# Fitting a nanobody to a DUF5615 domain protein

How can a binder cover greasy side chains and satisfy exposed backbone at the same time? That is the problem posed by this site on a DUF5615 domain-containing protein from Methanobrevibacter, where hydrophobic strands lie beside acidic loops. Our binder is a nanobody. Every structure and binding outcome here is a computer prediction, with nothing measured.

Target sequence: MVVFNMEFICPVLGEGDERDFIAIGHAENFKIAVFTDLDMYHEGCKYLGVSGYEPIKVSDKLFKDLAKKDDEFTGIIVNIHNEKKIINKEELERL

Starting nanobody: QVQLQESGGGLVQPGGSLRLSCAASGTRYVSLDKGWYRQAPGKERELVASIDGFGDTNYAESVEGRFTISRDNVKNTLYLQMNSLKPEDTAMYYCRDYVRNSWGQGTQVTVSS

This is the structural model for those sequences.
Amino acid sequence: MVVFNMEFICPVLGEGDERDFIAIGHAENFKIAVFTDLDMYHEGCKYLGVSGYEPIKVSDKLFKDLAKKDDEFTGIIVNIHNEKKIINKEELERL
Amino acid sequence: QVQLQESGGGLVQPGGSLRLSCAASGTRYVSLDKGWYRQAPGKERELVASIDGFGDTNYAESVEGRFTISRDNVKNTLYLQMNSLKPEDTAMYYCRDYVRNSWGQGTQVTVSS
Repeated sequence: MVVFNMEFICPVLGEGDERDFIAIGHAENFKIAVFTDLDMYHEGCKYLGVSGYEPIKVSDKLFKDLAKKDDEFTGIIVNIHNEKKIINKEELERL
Repeated sequence: QVQLQESGGGLVQPGGSLRLSCAASGTRYVSLDKGWYRQAPGKERELVASIDGFGDTNYAESVEGRFTISRDNVKNTLYLQMNSLKPEDTAMYYCRDYVRNSWGQGTQVTVSS
């Protein structure tokens, strides 16, 4: 089975190791907000009422690694302002 | 290990206003799901106001129209604007981060003439 590495545009605040991600949800079930491209990123940040964040390109590997380290992280939400596509932990492992 | 620090409480006369702040630190996440709770002496802690990841707000009936929850996601800070304060609003006010189910230490609000 061929597994594609997906890339996402992720809003972050700060620099280097001190970058903060946008999290939504509750304990034992929270997700990180990501976007498919820069147009979606800008629209999504406007929807969320955030400014001053930096768009960075990240791969699904980052979220696979996070899923292993943090049991409360349950996946990502893609294009929260329109599609709201959820990719959960199990789906991340298959990517 | 998110740390939440409330501030802005104090003594105020009935009809007055206060603005509470809750700054979050010690986390790699800016949590969008947050709330304010309060606890008066001899009573159980109760929800005052909450805001979710989509920006939708919910208020206790006793404070609706008088209190406003808001957030500044750049500063990772939650606010509660409290107007038309009444003696029954006297309580310790707590900030809650739903993403990590974390609580602050609280800030006292006392409404008395």

Residues are numbered sequentially along each chain, without an antibody scheme. Substitutions are always in the binder, and each candidate is built on and compared with the current lead, initially the starting nanobody.

## His27 and Asp101

Problem: Comment on whether histidine in place of Thr27, with aspartate in place of Asn101, favours predicted binding.

Solution: The pair disfavours it. Old and new side chains alike only graze the target, position 27 (CDR1) at Asp20 and position 101 (CDR3) at Ala27. Meanwhile, binder Arg28 loses its hydrogen bond to the target's Arg19 backbone, and binder Arg100 leaves target Phe30.

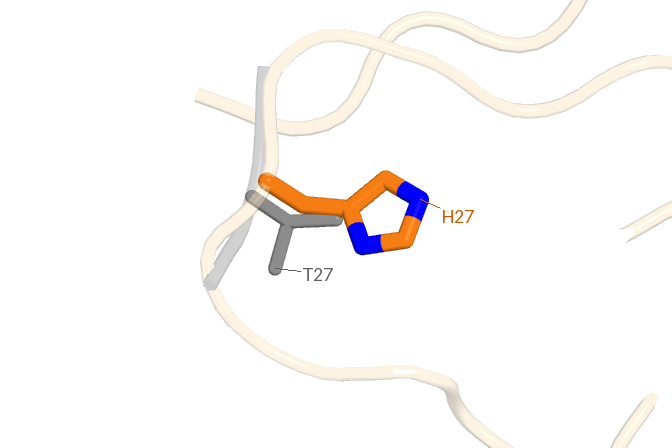
Histidine in place of Thr27, with no target residue near enough to draw; close-ups show old side chains gray, new ones orange and target residues blue. These views use one predicted model apiece and draw its polar contacts as dashes; the description keeps to bonds found in a majority of the models.

## Ser101

Problem: Does serine in place of Asn101 make the binder stickier in the model?

Solution: No, less sticky. Asparagine brushes target Ala27, and serine brushes Ala27 and Glu28. Such faint contacts do not explain the loss.

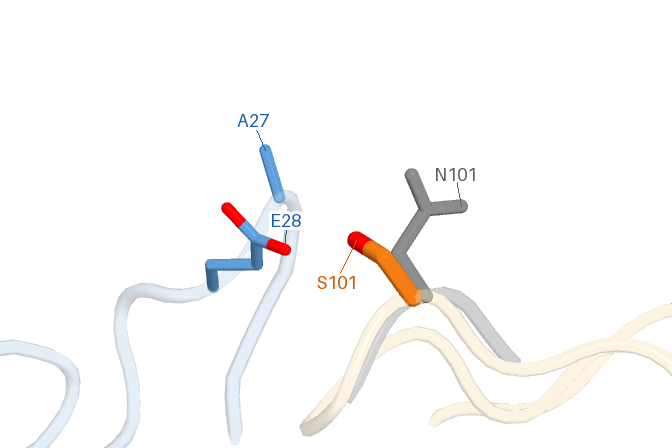
Serine in place of Asn101, with target Ala27 and Glu28.

## Leu28 and Phe29

Problem: Is leucine in place of Arg28, with phenylalanine in place of Tyr29, tolerated without loss of predicted affinity?

Solution: No, much is lost, and no reliable pose emerges. In the lead's CDR1, Arg28 hydrogen-bonds to the backbone of target Asp17 and Arg19, while Tyr29 rests on target Ala23, Phe30 and Ile32. Both replacements remove polar groups, but we cannot apportion the blame.

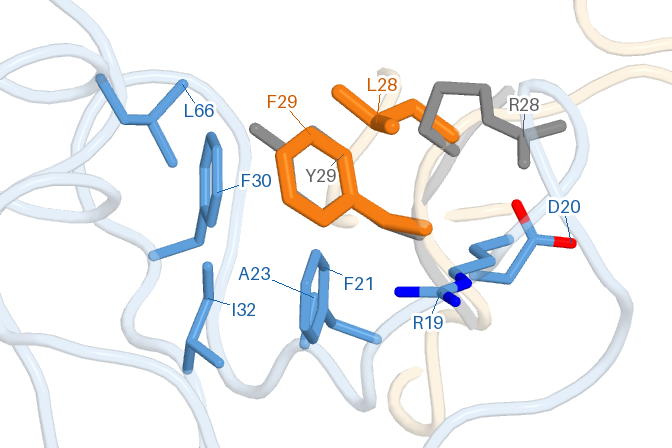
Leucine in place of Arg28 and phenylalanine in place of Tyr29, with target Arg19, Asp20, Phe21 and Phe30.

## Lys55 and Asp101

Problem: Does lysine in place of Gly55, with aspartate in place of Asn101, favour or disfavour predicted binding?

Solution: It does neither. Gly55 in CDR2 has no lasting contact, whereas lysine hydrogen-bonds to the target's Tyr47 backbone and lies against Tyr47 and Leu48. Asp101 settles onto target Ala27. Added contacts need not add up to a gain, and we keep the current lead.

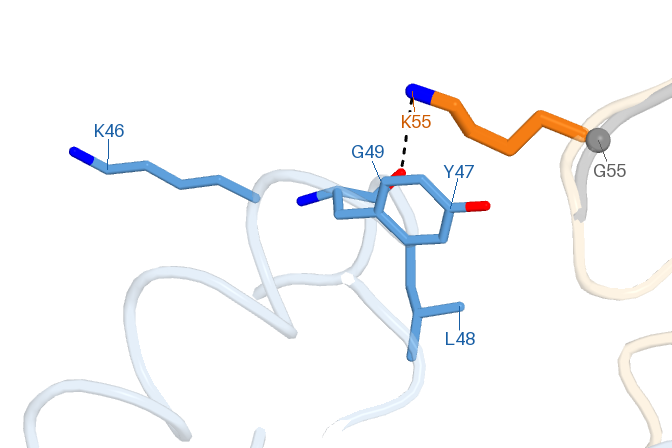
Lysine in place of Gly55, with target Tyr47 and Leu48.

## His27 and Gly28

Problem: Does histidine in place of Thr27, with glycine in place of Arg28, make the modelled binder stickier?

Solution: Yes, stickier, and this candidate becomes the current lead. Where threonine only grazed target Asp20, histidine packs against and hydrogen-bonds to target Glu18. Gly28 gives up arginine's bonds but makes a backbone hydrogen bond to Asp20, and binder Val30 gains contact with target Leu13 and Tyr53. Histidine did not reach Glu18 with Arg28 beside it, so glycine's flexibility may let the loop reseat.

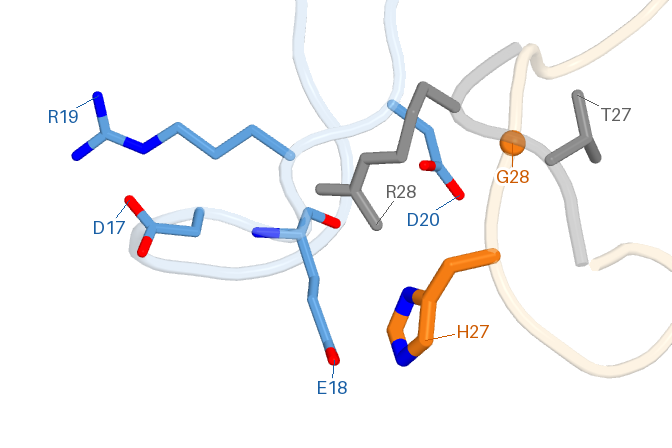
Histidine in place of Thr27 and glycine in place of Arg28, with target Asp17, Glu18, Arg19 and Asp20.

## Asn27 and Ser33

Problem: Is asparagine in place of His27, with serine in place of Asp33, tolerated without loss of predicted affinity?

Solution: No, it falls sharply, and the pose becomes uncertain. The lead's His27 holds target Glu18, while its Asp33 in CDR1 lies against target Ile24 and Gly25 and hydrogen-bonds to the Gly25 backbone. The smaller replacements may fall short of either partner.

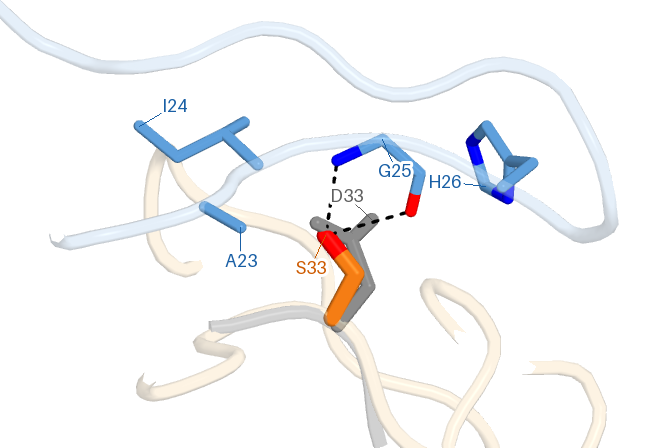
Serine in place of Asp33, with target Ile24 and Gly25.

## Trp31

Problem: Comment on how tryptophan in place of Ser31 affects predicted binding.

Solution: It strongly disfavours binding, leaving no dependable pose. Serine scarcely touches target Ala23, but its CDR1 neighbours Val30 and Leu32 pair their backbones with that strand. A bulky indole probably disturbs this close fit.

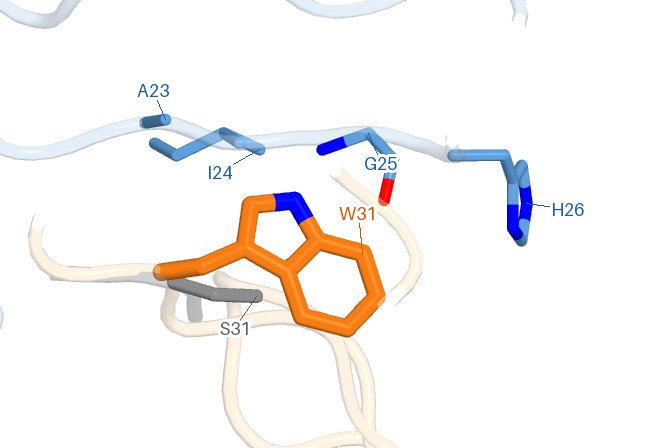
Tryptophan in place of Ser31, with target Ala23, Ile24, Gly25 and His26.

## Tyr54 and Asp98

Problem: Does tyrosine in place of Phe54, with aspartate in place of Tyr98, make the binder stickier in the model?

Solution: No, far less sticky, with no convincing placement. The lead's Phe54 in CDR2 nestles against target Ile77, Ile80 and Lys84. Its Tyr98 in CDR3 packs against target His26 and pairs backbones with Ala27. A hydroxyl among isoleucines could be costly, as could the lost ring at 98.

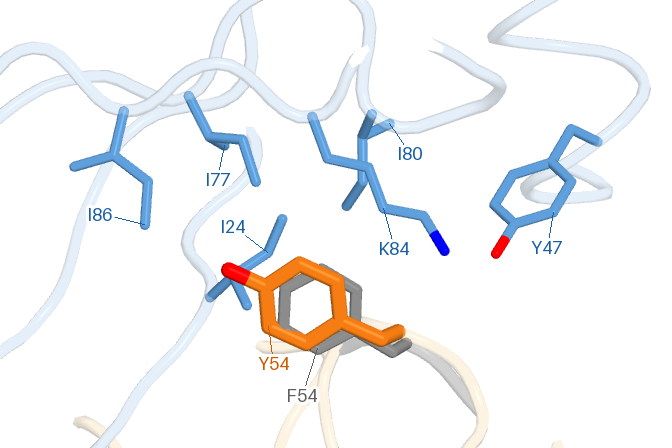
Tyrosine in place of Phe54, with target Ile77, Ile80 and Lys84.

## Tyr28

Problem: Is tyrosine in place of Gly28 tolerated without loss of predicted affinity?

Solution: No, affinity is lost. Glycine's backbone hydrogen bond to target Asp20 disappears, and tyrosine merely skims target Arg19, Asp20 and Phe21. This single substitution suggests that backbone positioning matters more here than added surface.

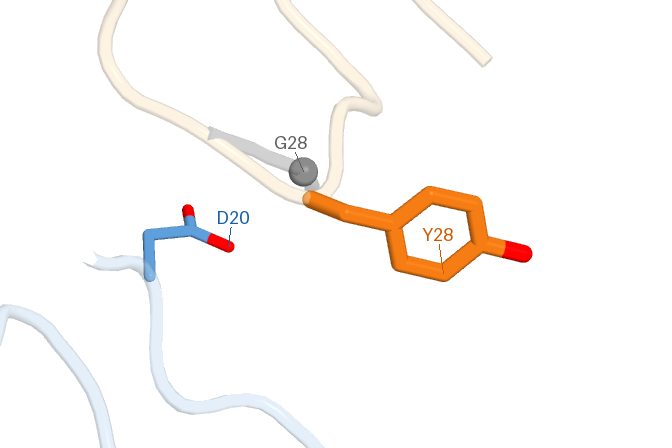
Tyrosine in place of Gly28, with target Asp20.

## Tyr27 and Asn33

Problem: Does tyrosine in place of His27, with asparagine in place of Asp33, favour or disfavour predicted binding?

Solution: It heavily disfavours binding, and the model finds no trustworthy pose. The lead's hydrogen bonds to target Glu18 and Gly25 are both at stake, so this candidate cannot tell us which matters.

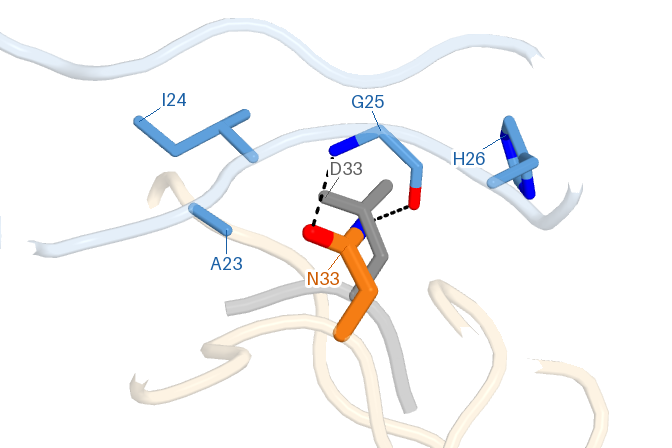
Asparagine in place of Asp33, with target Ile24 and Gly25.

## Arg27 and Asn99

Problem: Is the binder expected to be stickier with arginine in place of His27 and asparagine in place of Val99?

Solution: No, much less sticky, and its position is unresolved. Arginine could in principle replace histidine against target Glu18. Val99 in CDR3, however, covers target Ala23, Gly25 and Phe30, a nonpolar patch that probably suits an amide poorly. Neither effect is isolated.

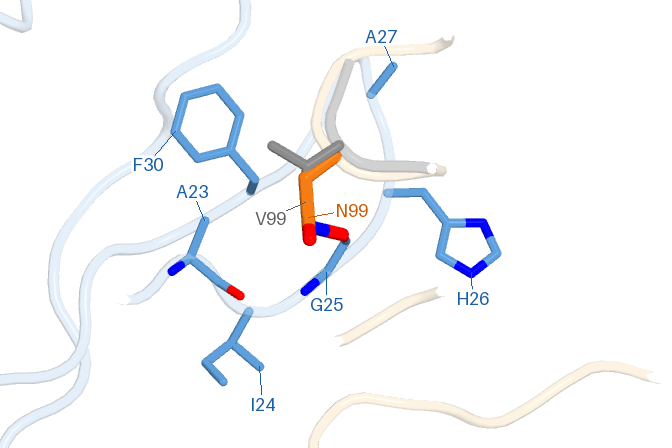
Asparagine in place of Val99, with target Ala23, Gly25 and Phe30.

## Asn33

Problem: Is asparagine in place of Asp33, by itself, tolerated without loss of predicted affinity?

Solution: No, the loss is large and no reliable pose remains. Asparagine nearly matches aspartate in shape, but swaps a charged oxygen for a hydrogen-bond donor. We can infer that the carboxylate matters, perhaps as an acceptor for the target's Gly25 backbone. This substitution could also account for the earlier result with Tyr27.

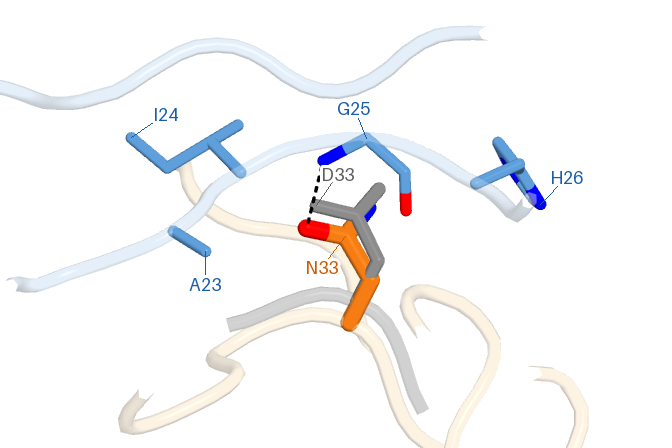
Asparagine in place of Asp33, with target Ala23, Ile24, Gly25 and His26.

## Lys32 and Arg98

Problem: Comment on whether lysine in place of Leu32, with arginine in place of Tyr98, favours predicted binding.

Solution: The pair greatly disfavours it, and the pose is in doubt. The lead's Leu32 packs against target Ile22 and Ile24, and its Tyr98 against target His26. Burying a charge among isoleucines is a plausible cost, though the lost ring may contribute.

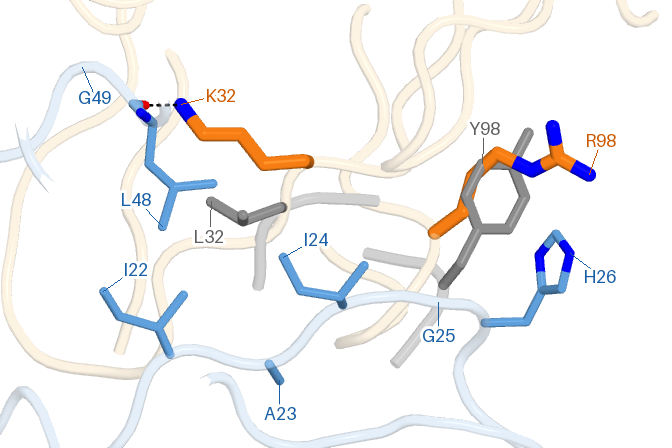
Lysine in place of Leu32 and arginine in place of Tyr98, with target Ile22, Ile24 and His26.

## Trp27 and Lys32

Problem: Does tryptophan in place of His27, with lysine in place of Leu32, make the modelled binder stickier?

Solution: No, far less sticky, without a settled pose. Lysine again replaces the leucine that covers target Ile22 and Ile24. That shared substitution is the simplest suspect, although tryptophan may also spoil the contact with target Glu18.

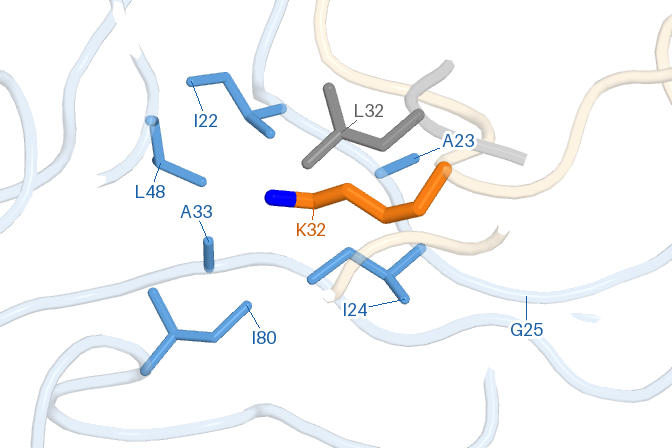
Lysine in place of Leu32, laid onto the earlier design's pose, with target Ile22 and Ile24.

## Lys29 and Asp32

Problem: Is lysine in place of Tyr29, with aspartate in place of Leu32, tolerated without loss of predicted affinity?

Solution: No, it drops steeply, and no credible pose appears. The lead's Tyr29 covers target Phe21, Ala23, Phe30 and Ile32, and its Leu32 covers Ile22 and Ile24. Both nonpolar patches are now offered charges, which would probably rather stay in water.

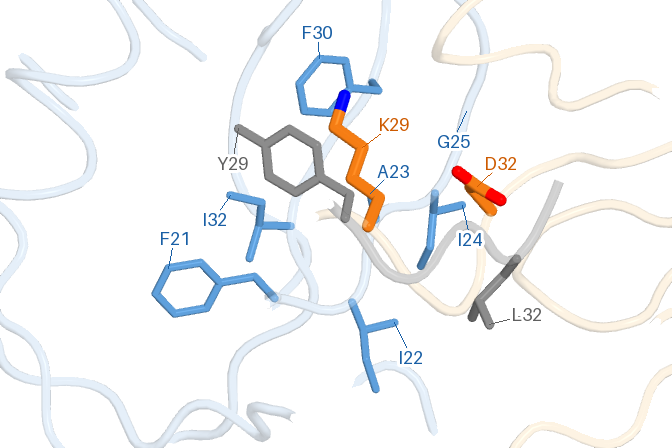
Lysine in place of Tyr29 and aspartate in place of Leu32, laid onto the earlier design's pose, with target Phe21, Ile22, Ile24 and Phe30.

## Lys55 and Lys58

Problem: Does lysine in place of both Gly55 and Asn58 favour or disfavour predicted binding?

Solution: It favours binding, and this candidate becomes the current lead. Unlike glycine, Lys55 packs against target Tyr47 and hydrogen-bonds to its backbone. Position 58, also in CDR2, makes no stable contact before or after. Added positive charge may suit this acidic target, but Lys55 brought no net gain alongside Asp101, so neither lysine earns sole credit.

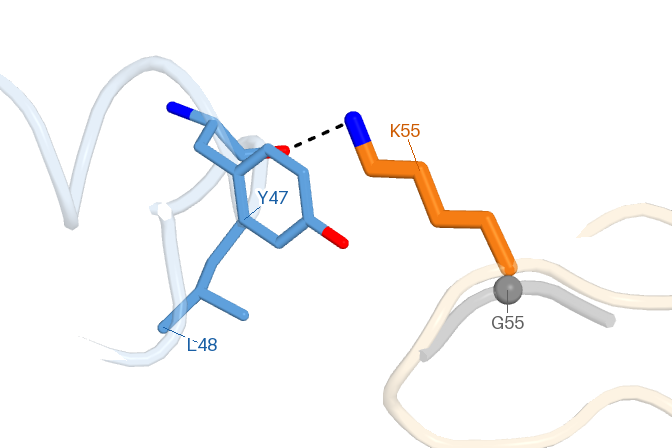
Lysine in place of Gly55, with target Tyr47 and Leu48.

## Thr27 and Gln55

Problem: Does threonine in place of His27, with glutamine in place of Lys55, make the binder stickier in the model?

Solution: No, less sticky. Threonine gives up histidine's contacts with target Glu18 and only brushes Asp20. Glutamine keeps the hydrogen bond to the target's Tyr47 backbone but loses the packing. Binder Tyr29 and Val30 also slip off target Phe21 and Ile22, respectively, suggesting a looser CDR1.

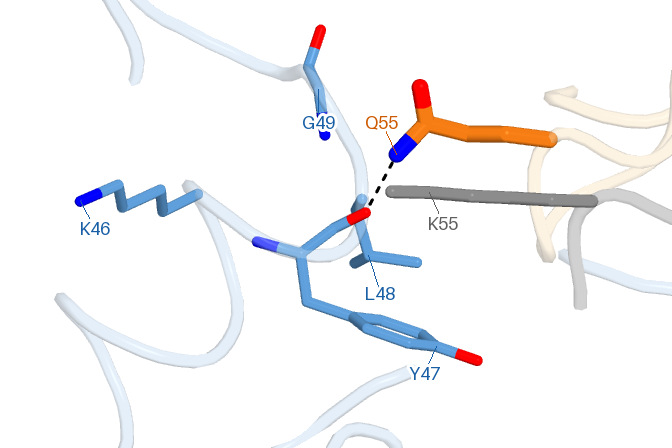
Glutamine in place of Lys55, with target Tyr47 and Leu48.

## Asn100

Problem: Is asparagine in place of Arg100 tolerated without loss of predicted affinity?

Solution: Yes, and it even improves, making this candidate the current lead. Arg100 in CDR3 packs against target Phe30 and forms salt bridges with Asp70 and Glu72. Asparagine holds no steady contact, though binder Asn101 now rests on target Ala27. The contacts do not readily explain the gain; exposed salt bridges may barely repay the cost of shedding water.

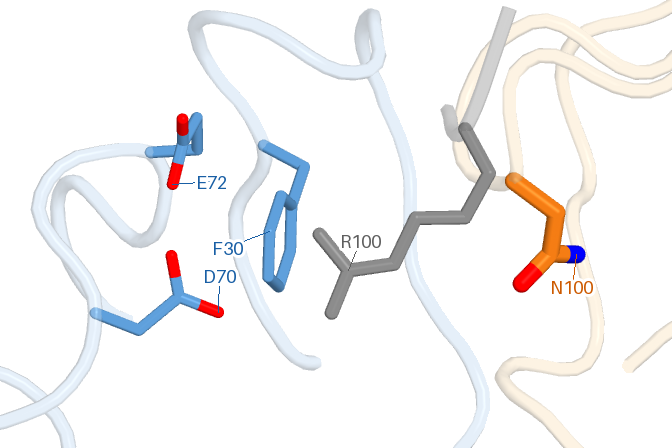
Asparagine in place of Arg100, with target Phe30, Asp70 and Glu72.

## Glu28 and Gln29

Problem: Comment on whether glutamate in place of Gly28, with glutamine in place of Tyr29, favours predicted binding.

Solution: The pair strongly disfavours it, leaving no reliable pose. Glutamate brings negative charge to where glycine bonds with target Asp20, and glutamine removes the ring covering target Phe21 and Phe30. Either could be responsible.

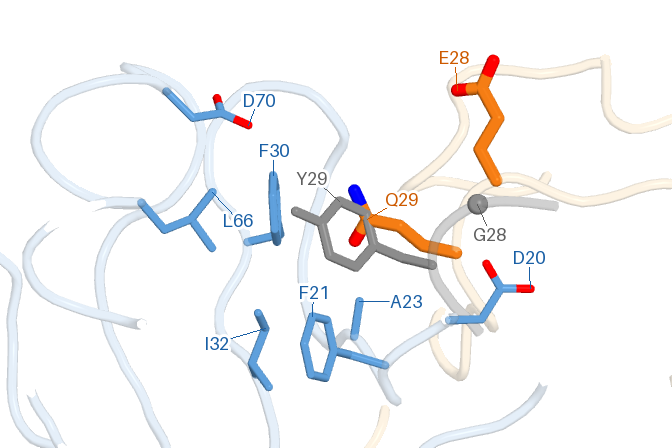
Glutamate in place of Gly28 and glutamine in place of Tyr29, with target Asp20, Phe21 and Phe30.

## What this target asks of a binder

The best design carries His27, Gly28, Lys55, Lys58 and Asn100. It is predicted to bind far better than the start, with a confidently modelled interface.

Final nanobody: QVQLQESGGGLVQPGGSLRLSCAASGHGYVSLDKGWYRQAPGKERELVASIDGFKDTKYAESVEGRFTISRDNVKNTLYLQMNSLKPEDTAMYYCRDYVNNSWGQGTQVTVSS

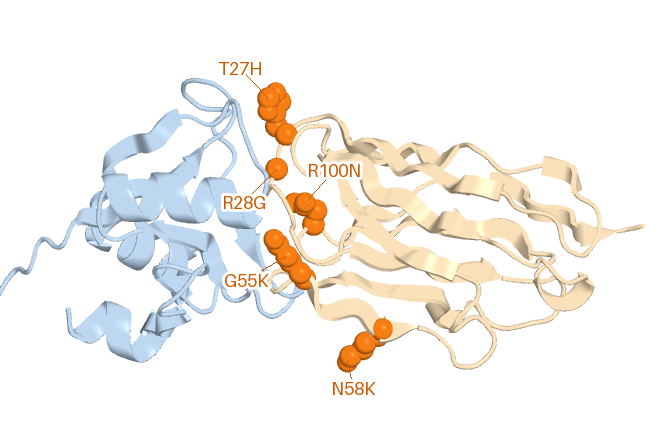
The final complex, with the target pale blue, the binder pale orange and side chains that differ from the start as orange spheres.

The predictions favour a CDR1 that pairs with the target's backbone at Phe21 and Ala23 through binder Val30 and Leu32. Around this pairing they favour aromatic or aliphatic side chains: binder Tyr29 and Val99 over target Phe30, Leu32 on Ile22 and Ile24, Phe54 against Ile77 and Ile80, and Tyr98 on His26. Candidates that make these positions more polar fare badly, though each carries two substitutions.

Among polar contacts, they favour binder His27 with a flexible Gly28 at the target's acidic loop, and the Asp33 carboxylate at target Gly25. Lysines at binder positions 55 and 58 help as a pair, and asparagine is preferred to arginine at 100. Single substitutions argue against bulky rings at 28 and 31, an amide at 33 and serine at 101.